Client: The target is an antitoxin from Bacteroidota: MAKIKTLKSEAQDYFDTSMSNMSTSDRVKASREGKRLILAINEFFKETNEASLMDLMKEITVKKKKIEVRLKGRR

The starting antibody Fv, numbered sequentially along each chain, is: VH: EVQLVESGGGLVQPGGSLRLSCAASGFTFDLYSMNWVRQAPGKGLEWVSWILSDGSSTYYADSVKGRFTISRDNAKNSLSLQMNSLRDEDTAVYYCARLTYPGDVWSMDVWGQGTTVTVSS VL: DIQMTQSPSSVSASVGDRVTITCRASQGINDSLAWYQQKPGKAPKFLIYAASNLQSGVPSRFSGSGSGTDFTLTISSLQPEDFATYYCLQNYSGPRTFGGGTKVEIK

Here is the predicted structure of the unmutated complex.
């Protein structure tokens, strides 16, 4: 599907984005983008049960959590 | 340059244990899921285990589940495989491999040279 | 688990020949298939991802095709350095599985 291919490409971009020198505004945007990707990919996962989509969502979640830790003033 | 170097292989009797290590360099280790893959003498490749980039999720092949434990130490750029209750059929070269996501497929794009485990009486 | 059936198990061919290797998945895997090359005593080398995309640095004589359950790797004009065993890998399910391998021998 063209939609899922777009989401996978956006997820790759999200995964490859540097966390260096992110402002607080950059971190908020990245947290929101991570959530958007996870929810959108999950709609396809619910339809297909494709394990690789679950793995992708897990990796996005890991990066999102790292970004969010810095929003809480840790590190 | 991206490198993976396995170590810890050796000769062990059935029922014994070994711990394999994989040292990573040249990339940001904690951004990548990692795999162990093995190859018995004269045989094909067999996937063994996978671990999520932060270590919070793991999968195992049925042939090793309950006996092998994959782990990682992201502060040390190190992947490990604890192998317990070893059997003759566990004899193989063991590779660590980095998982990446080019396009629509998770691929193992970088492999180590392998470390040899021999289980014999 | 998804089983990958690879054929032939071996092929003997001359330099310049077209060589075709196939993999069949026991269920649909979309295009979640990779191809690897392994020479004796070496780790596998990554060739093709997403069924048809060449990894950087892979010669253009290699190509992949297929989706769903049936996949092929083609070497359009076999070269001496292509003597190796080739494996497919499905990455659709969490328990990844390899095909049994195809040994390509140069006559």

Consultant: Every structure and binding outcome here is a computed prediction rather than a measurement.

Client: How does the first candidate, heavy-chain D54→W + W106→G, fare?

Consultant: D54 rests against target V62, while W106 contacts target S52, L56 and E59 and hydrogen-bonds to the S52 backbone. The candidate is a poorer predicted binder than the start, with no reliable pose. Removing the W106 ring probably hurts, though neither mutation is isolated.

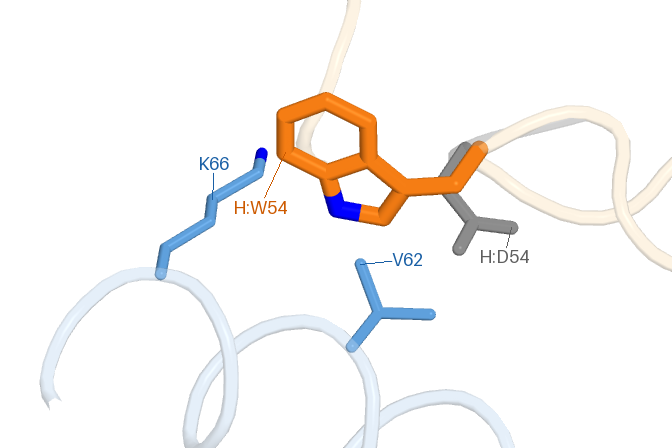
Heavy-chain D54→W is overlaid on the earlier pose near target V62 and K66, with the old side chain gray, the new one orange and target residues blue. Here and below, any dashes link polar atoms that lie close in one sampled model; a bond that most other predictions lack is treated as absent in the text.

Client: And heavy-chain D30→W + S53→K?

Consultant: D30 forms a salt bridge with target K66, and S53 hydrogen-bonds to target E59. This pair is predicted to bind worse. Its placement is uncertain, but losing the acid or crowding the serine's site could be responsible.

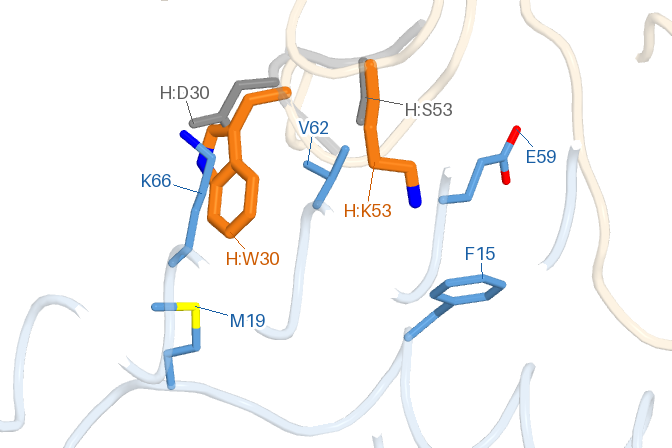
Heavy-chain D30→W + S53→K appears with target E59, V62 and K66.

Client: What about heavy-chain Y101→N?

Consultant: Y101 lies against target K8, Q12 and L56. The mutation is computed to be unfavorable. No dependable pose emerges; asparagine is probably too small and polar to cover that surface.

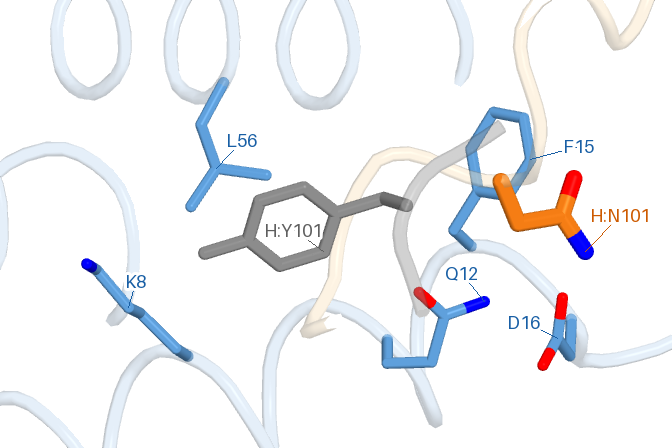
Heavy-chain Y101→N is overlaid on the earlier pose beside target K8, Q12 and L56.

Client: Light-chain S93→I?

Consultant: S93 only grazes target A51. This candidate is expected to be a weaker binder. Its contacts are unresolved, though a branched hydrophobic side chain may fit poorly here.

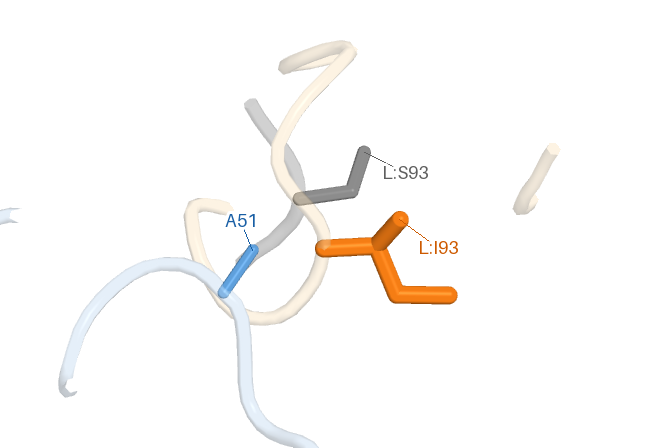
Light-chain S93→I is shown beside target A51.

Client: How about heavy-chain D54→Y + Y101→F?

Consultant: D54 meets target V62, and Y101 meets target K8, Q12 and L56. The pair is less likely to bind, by the model, so the start remains the running best. Without a trustworthy pose, added bulk at 54 and the missing hydroxyl at 101 are both possible causes.

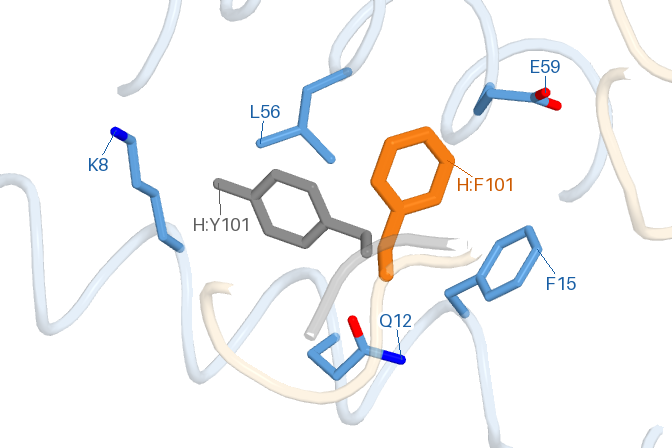
Heavy-chain Y101→F is overlaid on the earlier pose near target K8, Q12, F15 and L56.

Client: What does heavy-chain P102→K do?

Consultant: P102, in CDR-H3, just brushes target Q12. This candidate is predicted to bind far better and becomes the running best. Lysine also only brushes Q12, and light-chain N30 loses its hydrogen bond to target E50, so these contacts don't explain the gain. Replacing the rigid proline may let the loop settle differently.

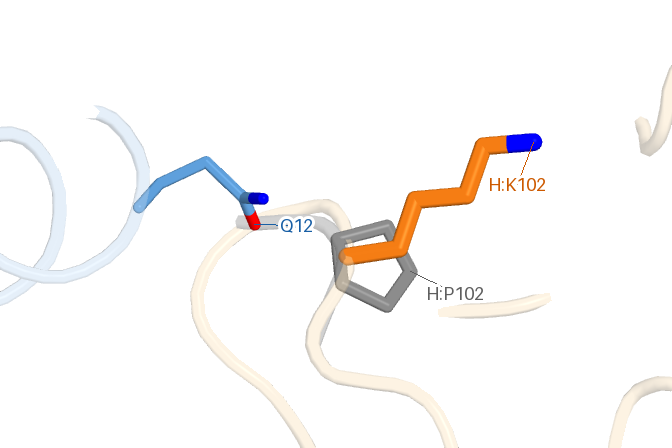
Heavy-chain P102→K is shown near target Q12.

Client: On that background, heavy-chain L31→H + S53→N?

Consultant: L31 lightly touches target E59 and K66, while S53 hydrogen-bonds to E59 through both backbone and side chain. The candidate is a much poorer predicted binder than the running best. It cannot be placed reliably; asparagine may disrupt the serine's close fit, though histidine could also contribute.

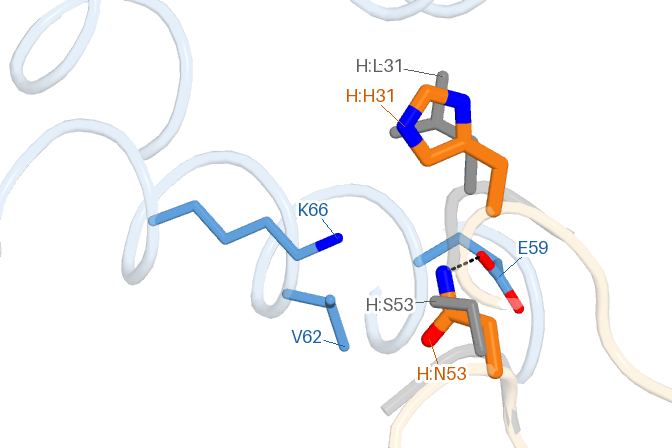
Heavy-chain L31→H + S53→N appears with target E59, V62 and K66.

Client: And heavy-chain D30→Y + S53→Y?

Consultant: D30 pairs with target K66, and S53 with target E59. These mutations are computed to be strongly unfavorable, and the pose is unresolved. Tyrosine cannot keep the salt bridge at 30 and may be too large at 53.

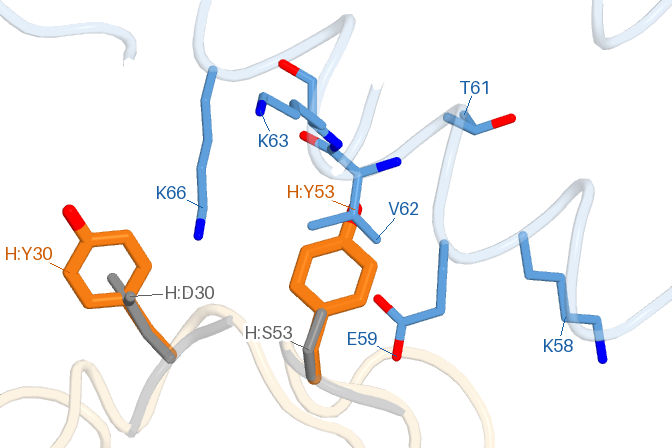
Heavy-chain D30→Y + S53→Y is overlaid on the earlier pose near target E59, V62 and K66.

Client: Heavy-chain Y101→N + light-chain Y92→R?

Consultant: Y101 now covers target K8, Q12, F15 and L56. Y92 rests on target E50 and shares a backbone hydrogen bond with target S52. The candidate is expected to be a much weaker binder. No credible pose results, plausibly because both aromatic contacts disappear.

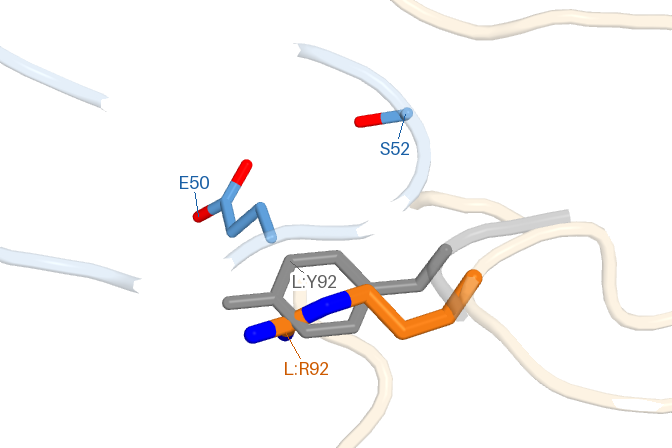
Light-chain Y92→R is shown with target E50 and S52.

Client: What about heavy-chain L31→D + light-chain G94→Y?

Consultant: L31 skims target E59 and K66, and G94 scarcely reaches target A51. This is a better predicted binder and becomes the running best, retaining heavy-chain K102. D31 forms a salt bridge with K66, while Y94 lies against target A51 and D55 and hydrogen-bonds to D55. Either the complementary charge or the added ring, or both, may outweigh a lost hydrogen bond between heavy-chain S33 and target E59.

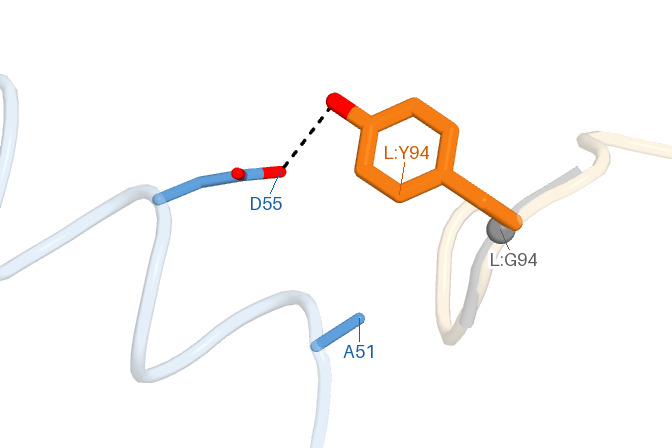
Light-chain G94→Y appears beside target A51 and D55.

Client: How does heavy-chain W106→L + light-chain Y92→R compare?

Consultant: W106 spans target F15, S52, D55, L56 and E59, and Y92 contacts target E50 and S52. The pair is predicted to bind far worse, with no settled pose. Leucine lacks tryptophan's breadth and hydrogen-bonding ring nitrogen, but the arginine may share the blame.

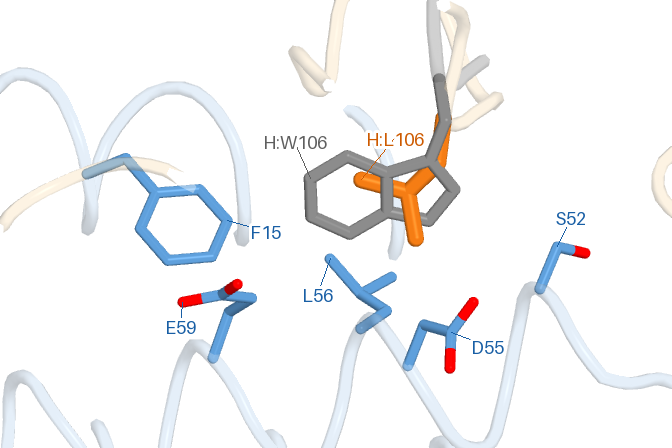
Heavy-chain W106→L is shown among target F15, S52, D55, L56 and E59.

Client: Heavy-chain L52→I + Y101→R?

Consultant: L52 sits against target K58, E59 and V62, and Y101 against target K8, Q12, F15 and L56. The candidate is much less likely to bind, by the model. I52 keeps the same partners, but R101 retains only Q12 and L56. Heavy-chain D30 also loses its salt bridge, S53 its backbone hydrogen bond and S57 its packing against target K58. Arginine may be a poor match near positive K8 and hydrophobic F15, although its effect isn't isolated.

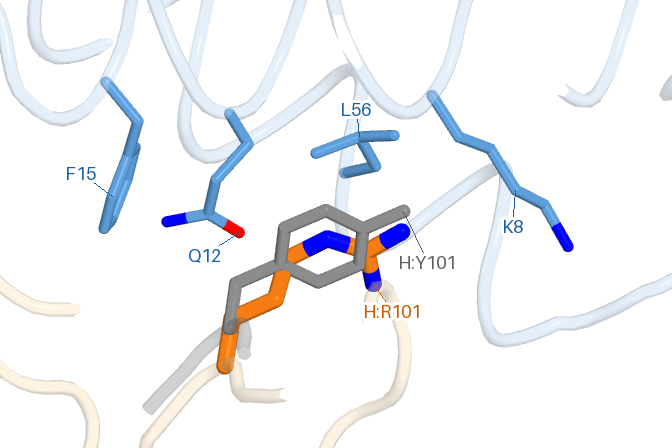
Heavy-chain Y101→R appears with target K8, Q12, F15 and L56.

Client: And light-chain N91→L + S93→N?

Consultant: N91 makes only glancing contact with target S52, as S93 does with target A51. The pair is expected to be a stronger binder, and both mutations join the running best. L91 remains peripheral, while N93 hydrogen-bonds to the A51 backbone. Heavy-chain W50 gains contact with target D55, and heavy-chain Y101 stops packing against target Q12. The amide's new bond plausibly helps, though L91 may matter too.

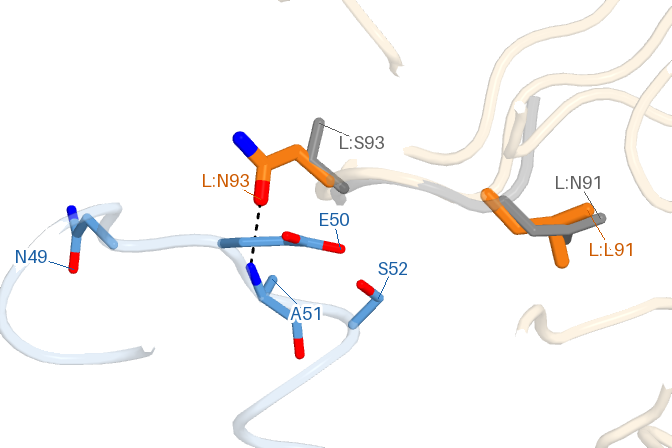
Light-chain N91→L + S93→N is shown beside target N49, E50, A51 and S52.

Client: What about heavy-chain Y101→G + light-chain Y92→F?

Consultant: Y101 covers target K8, F15 and L56, its backbone bonding to Q12, and Y92 engages target E50 and S52. This is a far poorer predicted binder. G101 merely grazes Q12, while F92 keeps E50 and shifts its backbone bond to target A51. Heavy-chain K102 gains contacts with target Q12, F15 and E59, but heavy-chain W106 and light-chain N93 lose their hydrogen bonds. Removing the ring at 101 seems the likelier cause.

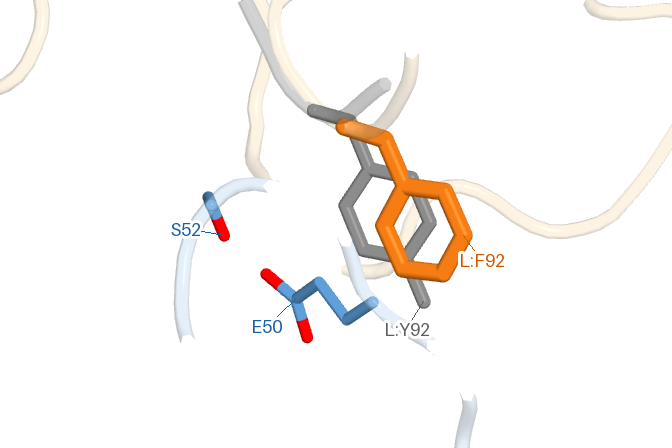
Light-chain Y92→F appears with target E50 and S52.

Client: Heavy-chain S57→D?

Consultant: S57 touches and hydrogen-bonds to target K58. The candidate is predicted to bind about equally well, so the running best keeps serine. D57 forms a salt bridge with K58, but heavy-chain W50 loses contact with target D55, perhaps offsetting it.

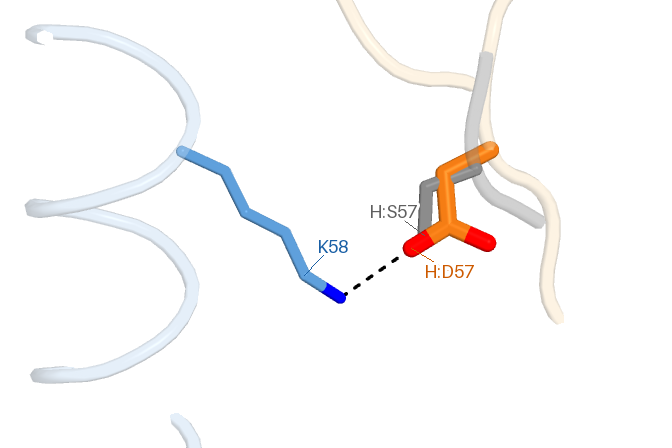
Heavy-chain S57→D is shown beside target K58.

Client: Which design comes out best overall?

Consultant: The one carrying heavy-chain L31→D + P102→K and light-chain N91→L + S93→N + G94→Y. It has a confidently modelled interface and is predicted to bind far better than the start: VH: EVQLVESGGGLVQPGGSLRLSCAASGFTFDDYSMNWVRQAPGKGLEWVSWILSDGSSTYYADSVKGRFTISRDNAKNSLSLQMNSLRDEDTAVYYCARLTYKGDVWSMDVWGQGTTVTVSS VL: DIQMTQSPSSVSASVGDRVTITCRASQGINDSLAWYQQKPGKAPKFLIYAASNLQSGVPSRFSGSGSGTDFTLTISSLQPEDFATYYCLQLYNYPRTFGGGTKVEIK

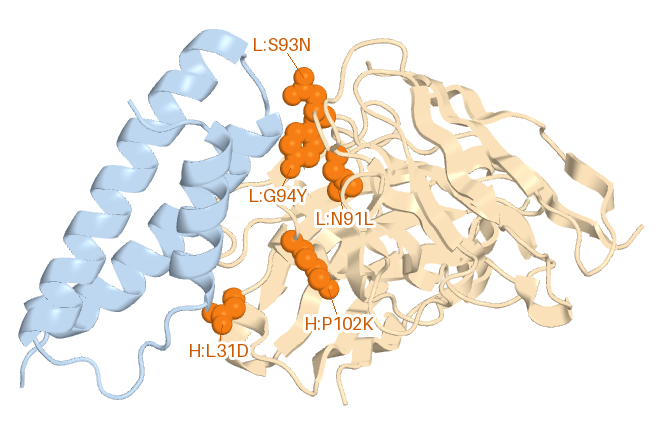
The final complex shows the target in pale blue and the binder in pale orange, with side chains that differ from the start as orange spheres.

Client: So what does this target want from a binder?

Consultant: The predictions favor large aromatics at heavy-chain Y101 and W106, against the helical surface around target F15 and L56. They favor acids at heavy-chain 30 and 31 facing target K66, hydrophobic heavy-chain L52 against target V62, and a small hydrogen-bonding serine at heavy-chain 53 for target E59. Lysine over proline at heavy-chain 102 is the only predicted gain traced to a single mutation.

On the light chain, they favor Y92 against target E50, asparagine at 93 for the target A51 backbone, and Y94 and positively charged R96 around target D55.

They argue against shrinking heavy-chain 101 or placing isoleucine at light-chain 93. From paired mutations only, they also discourage enlarging heavy-chain 53, putting aromatics at heavy-chain 30 or 54, shrinking heavy-chain 106 and placing arginine at light-chain 92.